The target is a porin family protein from Sporocytophaga: MKNYLRKLTFVIFLLSVSKLASAQISFGPRLGLNFPTVAGVNNNAGFKTGFHIGGYARINFTEAISFQPELLYSTKGCTYVNGGGGLSLGYLDIPLLFNFGKKFHFQAGAQPSILLSANSKFGSGAPKTDVKSSLNGFDIAPVLGFGFHFQNGFNFGLRFSYGVSDIFKDNPGDAQHNFNTQLTFGYSFGGK

The starting design is a 64-residue minibinder: DLAKFILYFYINGYGKDKDFENLVKAYNEGKGEEAEKYFKKFLKKNFPDFDEEAYKAIKKEIEA

Folding the sequences together gives this model.
């Protein structure tokens, strides 16, 4: 009788673990709007309008907890408040996010990023100048956000990221950081 | 290239300095020698310890 009960308890545990291990995975496209700037002491940076586009996977551990890796092409940079023009940065962003909640959810995680292109216009109507060699090729940012996921698979959210790396390679002065506010839209194939 | 230094000072709020404005204008017009002239003038005005030996190091960075 005791051995039979232990075997039954172990079988129930195995069934519970296998149900957890069969976590649902969904995939989909993501795109949206970026409102980046460069944060730093006493700088000339204003907010810029940009975009992001790519895809994501969502791995649901429970109904309320998921992990959501993403791969996005994302534009960042700033406008120049004095003198006009702006800094235009192209990044490959790899958000590694955890979602907390069901339909309405909070997002938190980290976002490593690789600089793909960097151009500056030094003044309104100025020619584009390639400045990629002057900038750090890598960034990593904490991300916080909020989102809503509909049963049909559509989702949207608001994200904030702050780059820990100085955008400048070999900066003798105060560090300058990517700061990005994003309005993001996604769709999960199969409604999940 | 001079773009590295222009970017640094532009982000750091020197955009209203007259010699810097002339530097940026000359750079945008492709007038490299004129741009370096204004850059040197800008540096002498804003960095009192600047001298010809310091500029030699900067010029090496411009040409790299």
């Amino acid at each position: 009788m005791k051995n039979y009960l232990r075997k039954l308890t172990f079988v129930i545990f195995l069934l519970s673990v296998s149900k957890l291990a069969s976590a649902q995975i969904s995939f989909g496209p993501r795109l949206g709007l970026n409102f980046p700037t460069v944060a730093g002491v006493n700088n000339n940076a204003g907010f810029k309008t940009g975009f992001h586009i790519g895809g994501y996977a969502r791995i649901n551990f429970t109904e309320a907890i998921s992990f959501q890796p993403e791969l996005l092409y994302s534009t960042k940079g700033c406008t120049y408040v004095n003198g006009g023009g702006g800094l235009s940065l192209g990044y490959l962003d790899i958000p590694l996010l955890f979602n907390f909640g069901k339909k309405f959810h909070f997002q938190a995680g980290a976002q490593p990023s690789i600089l793909l292109s960097a151009n500056s216009k030094f003044g309104s109507g100025a020619p584009k100048t390639d400045v990629k060699s002057s900038l750090n090729g890598f960034d990593i940012a904490p991300v916080l956000g909020f989102g809503f996921h509909f049963q049909n698979g559509f989702n949207f959210g608001l994200r904030f990221s702050y780059g820990v790396s100085d955008i400048f390679k070999d900066n003798p002065g105060d560090a300058q950081h990517n700061f990005n506010t994003q309005l993001t839209f996604g769709y999960s194939f199969g409604g999940k | 290239d001079l773009a590295k230094f222009i970017l640094y000072f532009y982000i750091n709020g020197y955009g209203k300095d007259k010699d810097f404005e002339n530097l940026v204008k000359a750079y945008n017009e492709g007038k490299g020698e004129e741009a370096e002239k204004y850059f040197k003038k800008f540096l002498k005005k804003n960095f009192p310890d600047f001298d010809e030996e310091a500029y030699k190091a900067i010029k090496k960075e411009i040409e790299a």

The site spans target strands bearing Y80, L87 and F122 and loops bearing N44, N82, V131, F168 and D174. Binder helix 1 initially supplies most contacts, through I6, L7, Y8, Y10 and I11, with support from the following loop and helix 2. All structures and binding effects here are computed, not measured in a laboratory. Each round is compared with the reference, the best design up to that point.

## Round 1: I11->L, N12->R

These helix 1 changes leave predicted affinity about the same and are not kept. Leucine preserves the backbone hydrogen bond to target N44 and adds contact with Y80, while arginine, like asparagine, only grazes the target loops. Binder Y8 loses target P172 and binder N28 loses its hydrogen bond to target F122, possibly offsetting any gain.

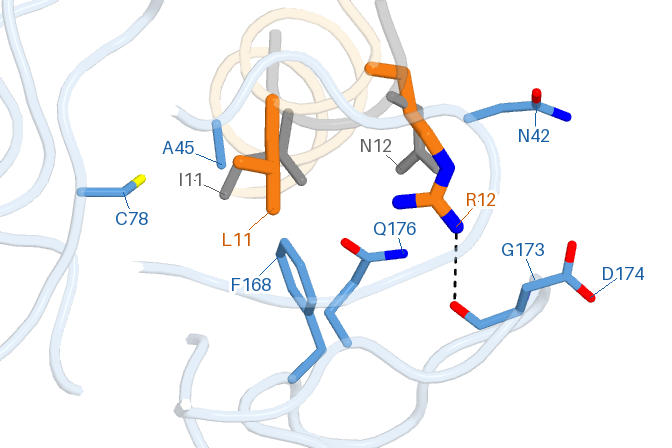
I11->L and N12->R, with old side chains in gray, new ones in orange, and target residues including N42, F168 and Q176 in blue. In every panel, a dashed line is a polar contact in that particular model; a bond that most other predictions lack is treated as absent in the text.

## Round 2: K4->F

K4->F in helix 1 is disfavored by the calculation and dropped. Lysine only brushes target S134, whereas phenylalanine rests against both S134 and F168. The added contacts do not explain the result, though losing the positive charge may matter.

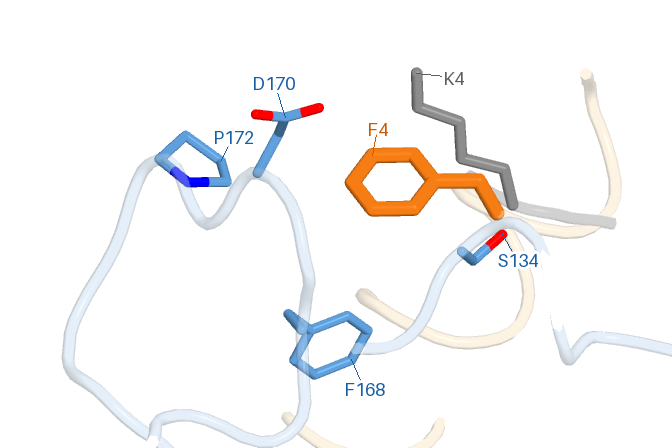
K4->F beside target S134, F168, D170 and P172.

## Round 3: Y27->F

With Y27->F in helix 2, the modelled interaction is essentially unchanged, and the reference stands. The ring keeps target T129 and gains F122, while binder I11 trades target Q176 for V38. The hydroxyl appears dispensable here.

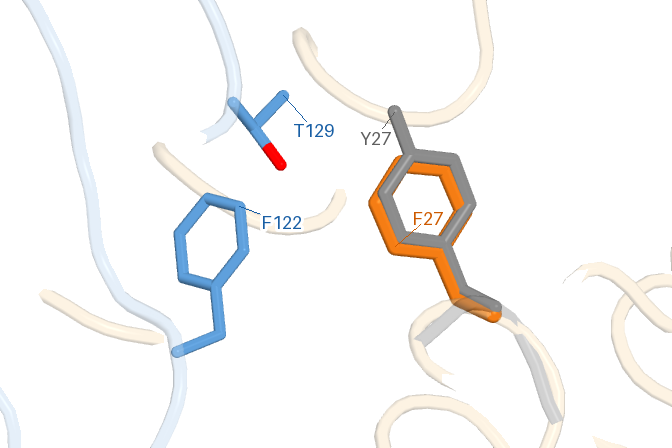
Y27->F with target F122 and T129.

## Round 4: K16->H

The calculation is indifferent to K16->H, in the loop after helix 1, so lysine stays. Histidine gives up lysine's contact with target N82 and finds no lasting replacement, suggesting that this lysine contact contributes little.

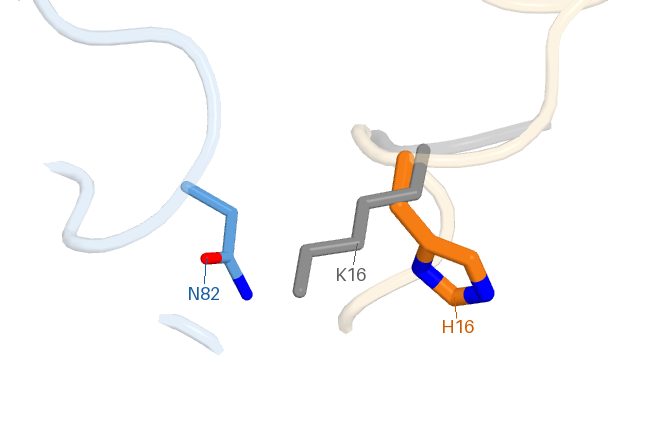
K16->H near target N82.

## Round 5: I6->E, Y10->F, K16->R

Predicted affinity decreases sharply with these changes, and they are discarded. The variant cannot be placed reliably, so only the old contacts offer clues. Binder I6 lies against target F122, where a charged glutamate would probably fit poorly. Binder Y10 hydrogen-bonds to the backbone of target G83 and G123, which a phenylalanine side chain cannot do. Neither effect can be separated from that of K16->R beside target N82.

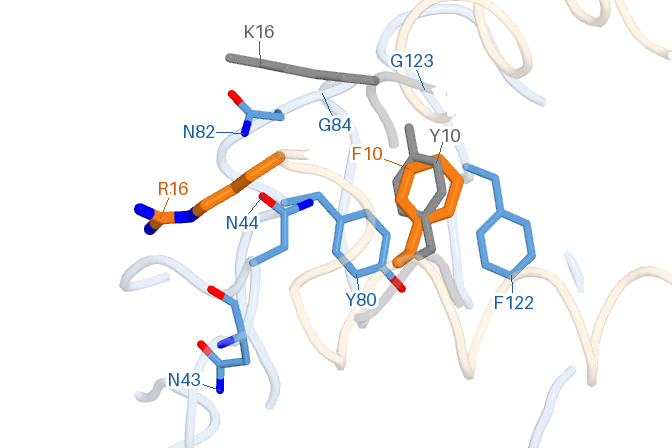
Y10->F and K16->R with target residues including Y80, N82, F122 and G123.

## Round 6: K16->L, K40->R

This pair is predicted to bind more tightly and enters the reference. Leucine contacts target N82 as lysine did, perhaps at a lower cost because it is uncharged and less flexible. Binder position 40, in helix 3, has no persistent target contact before or after. The contacts do not establish which change is responsible.

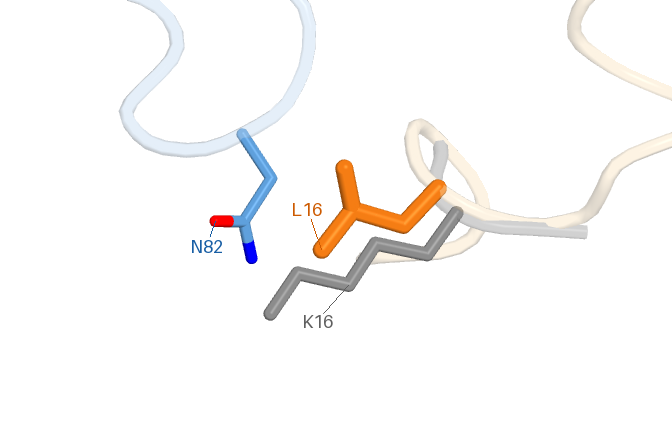
K16->L next to target N82.

## Round 7: K4->N, Y10->T, G13->S

The calculation strongly disfavors this combination, which is not retained and has no dependable bound structure. In the reference, binder K4 and loop residue G13 barely reach the target, while Y10 sits against target Y80, G83 and F122. Exchanging that ring for a small threonine is a plausible cause, although replacing glycine could also strain the loop.

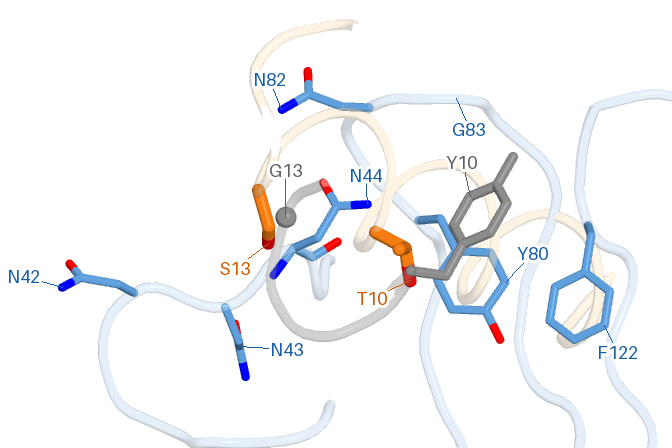
Y10->T and G13->S, laid onto the earlier design's pose, near target N44, Y80, G83 and F122.

## Round 8: A3->H

The modelled interaction gets weaker with A3->H in helix 1, so alanine remains. Alanine only skims the target, whereas histidine meets target T129 and V131 and hydrogen-bonds to S134. Binder I11 meanwhile loses target Q176, hinting that the extra bulk shifts the helix.

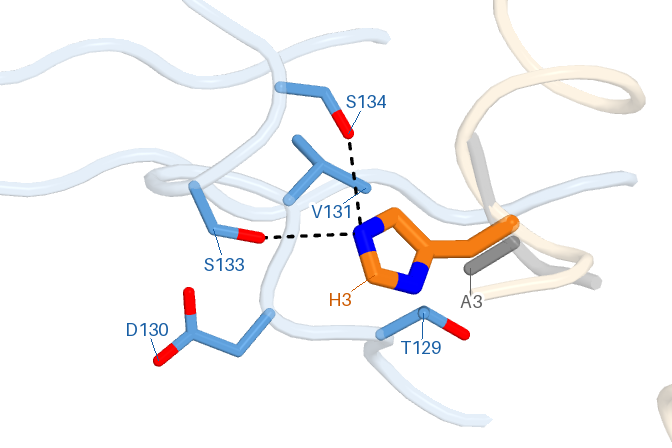
A3->H among target residues including T129, V131 and S134.

## Round 9: L7->I

Predicted affinity increases with L7->I in helix 1, and the change is carried forward. Isoleucine retains target F122, V131 and F168 and also reaches L87, suggesting that its branching better fits this hydrophobic pocket.

Neighboring contacts adjust too. Binder A3 gains target F122, and binder K4 gains target F168 and a hydrogen bond to the K169 backbone. In exchange, binder Y10 loses its hydrogen bonds to target N44 and G83, and binder I11 loses target Q176.

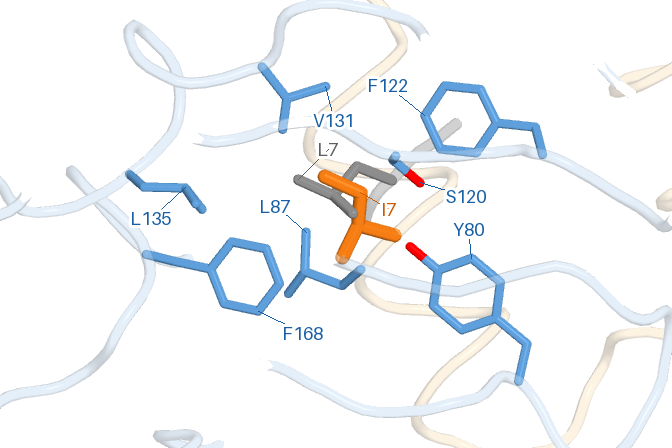
L7->I with target residues including L87, F122, V131 and F168.

## Round 10: Y8->I, Y10->F, N28->R

This variant is predicted to bind much more weakly and is set aside. Its placement is uncertain. In the reference, binder Y8, Y10 and N28 hydrogen-bond to the target backbone at D174, G123 and F122, respectively, and the Y8 ring lies against target F168 and G173. Isoleucine and phenylalanine lack hydrogen-bonding groups, and arginine is much longer than asparagine, so any of these changes could contribute.

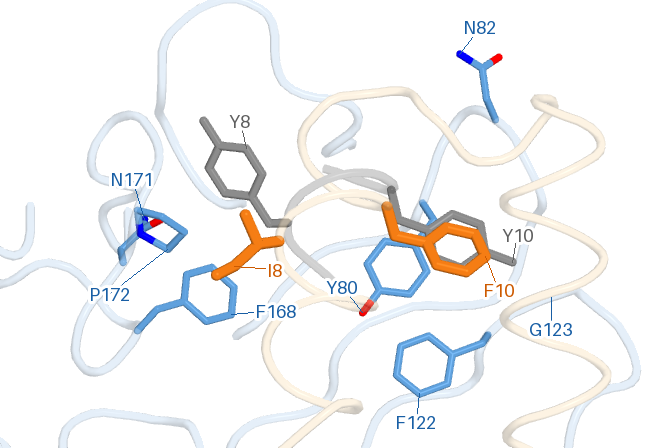
Y10->F and Y8->I near target Y80, F122, G123, F168 and P172.

## Round 11: I7->A

On its own, I7->A makes the modelled interaction far weaker, and isoleucine stays. No reliable binding arrangement emerges. A methyl group is probably too small to fill the space that isoleucine occupies among target L87, F122, V131 and F168.

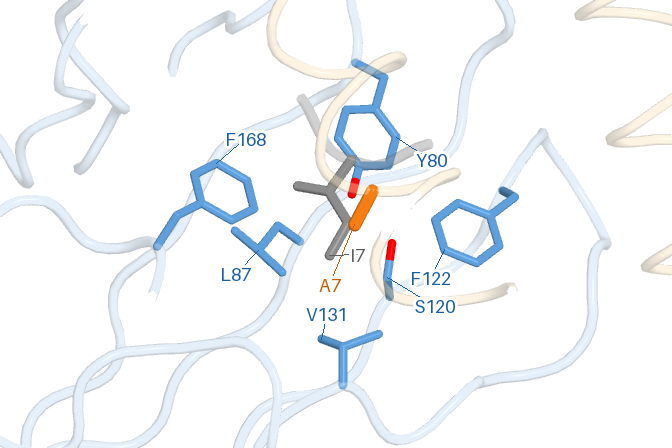
I7->A amid target residues including L87, F122, V131 and F168.

## Round 12: Y8->P, I11->Q

Together these helix 1 changes are heavily disfavored by the calculation and are dropped. The new contacts cannot be determined. Proline removes the ring that meets target F168 and G173 and may distort the helix. Glutamine puts a polar amide where isoleucine touches a largely nonpolar patch including target V38, C78, Y80 and F168. Either could account for the loss.

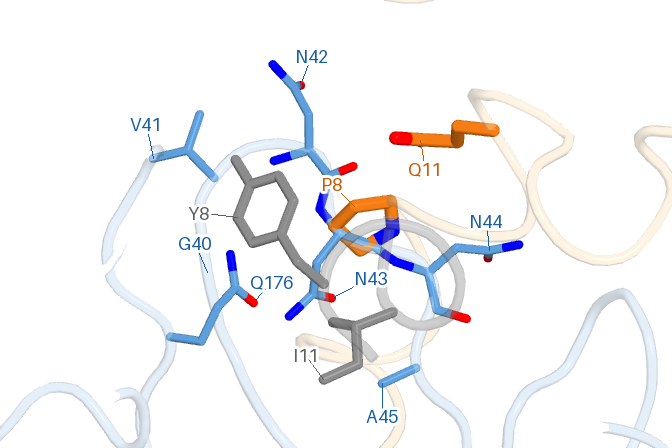
I11->Q and Y8->P, laid onto the earlier design's pose, beside target G40 through A45 and Q176.

## Round 13: I7->S, L16->G

Predicted affinity decreases with this pair, leaving the reference in place. Serine keeps target F168 and hydrogen-bonds to S120, but gives up L87, F122 and V131. Glycine loses target N82, while binder K4 and Y10 lose target F168 and G123, respectively. The new hydrogen bond may explain why the decline is milder than with I7->A.

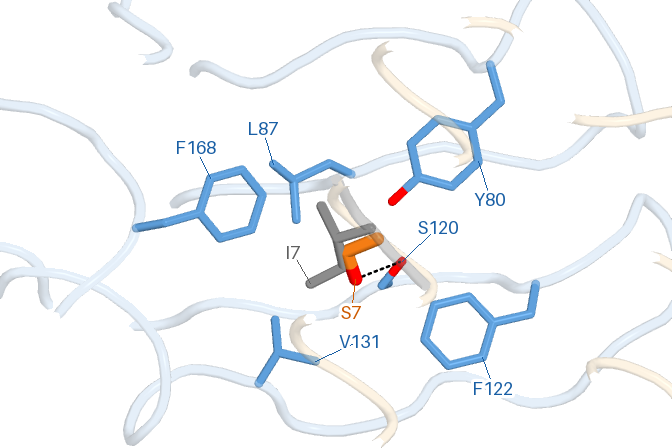
I7->S with target residues including L87, S120, F122 and F168.

## Round 14: N12->K, A54->D, E63->D

The calculation favors this set, and all three changes join the reference. Where asparagine made only glancing contact, lysine hydrogen-bonds to target N43 and the V41 backbone and forms a salt bridge with D174. Binder Y8 also gains a hydrogen bond to target D174, although binder A3, K4 and I11 give up contacts with target F122, K169 and Y80, respectively. The helix 4 positions, 54 and 63, never settle against the target. Lysine is therefore the likeliest contributor, but it is not tested alone.

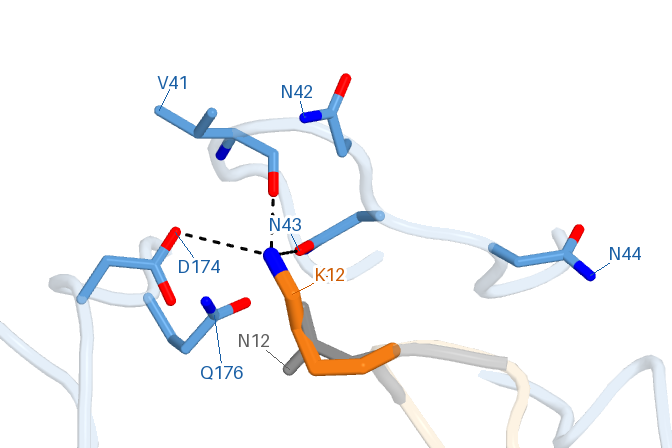
N12->K near target residues including V41, N43 and D174.

## Round 15: F5->V, K12->Q

With these helix 1 changes the design is predicted to bind far more weakly, and neither is kept. Neutral glutamine touches target N42 but lacks lysine's hydrogen bonds and salt bridge. Valine no longer holds target P172 as phenylalanine did, and binder Y8 loses both that proline and a hydrogen bond to target D174. Both changes may loosen the hold on the same target loop, despite new contacts at binder K4 and I11.

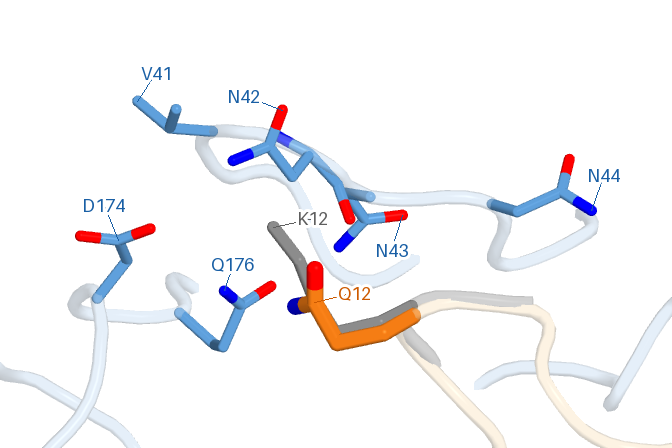
K12->Q beside target V41 through N44, D174 and Q176.

## Round 16: K4->H, F5->L, I7->V

Predicted affinity decreases steeply with these helix 1 changes, so the reference is retained. Histidine touches target S134 in place of lysine's contacts with F168 and the D170 backbone. Leucine still meets target P172, while the shorter valine keeps L87, F122 and F168 but loses V131. Binder Y8 also loses a hydrogen bond to target D174. These losses may add up, but their shares are unresolved.

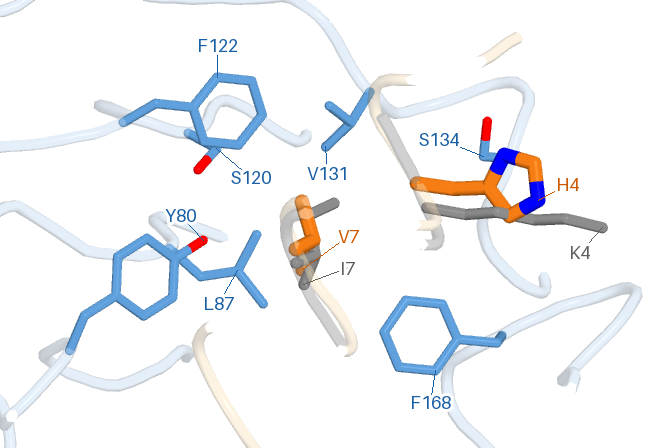
I7->V and K4->H with target residues including L87, F122, V131, S134 and F168.

## The resulting design

The best design comes from round 14 and is predicted to bind far more tightly than the start. It carries L7->I, N12->K, K16->L, K40->R, A54->D and E63->D: DLAKFIIYFYIKGYGLDKDFENLVKAYNEGKGEEAEKYFRKFLKKNFPDFDEEDYKAIKKEIDA

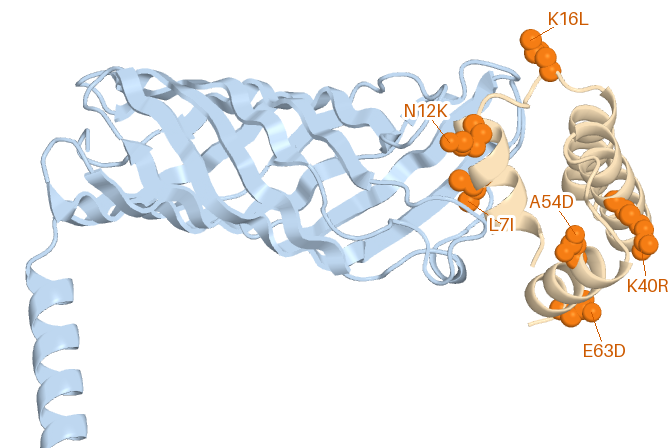
The whole final complex, with the target in pale blue, the binder in pale orange and side chains that differ from the start as orange spheres.

## What the target wants from a binder

The predictions favor an interface carried by helix 1, with a hydrophobic center and polar contacts around it. The clearest preference is for isoleucine at binder position 7, among target L87, F122, V131 and F168. Binder F5, I6 and I11 extend the nonpolar surface onto target P172, F122 and V38, respectively, and helix 2 adds V24, Y27 and N28 around target F122.

On the less direct evidence of combined changes, the predictions favor tyrosines at binder positions 8 and 10, which offer both rings and hydrogen bonds, lysine at 12 opposite target D174, and leucine at 16 beside target N82. Binder position 27 accepts either tyrosine or phenylalanine.

They disfavor smaller side chains at binder position 7 and every tested combination that replaces Y8 or Y10. Histidine at 3 and phenylalanine at 4 are also disfavored, even though each adds contacts of its own.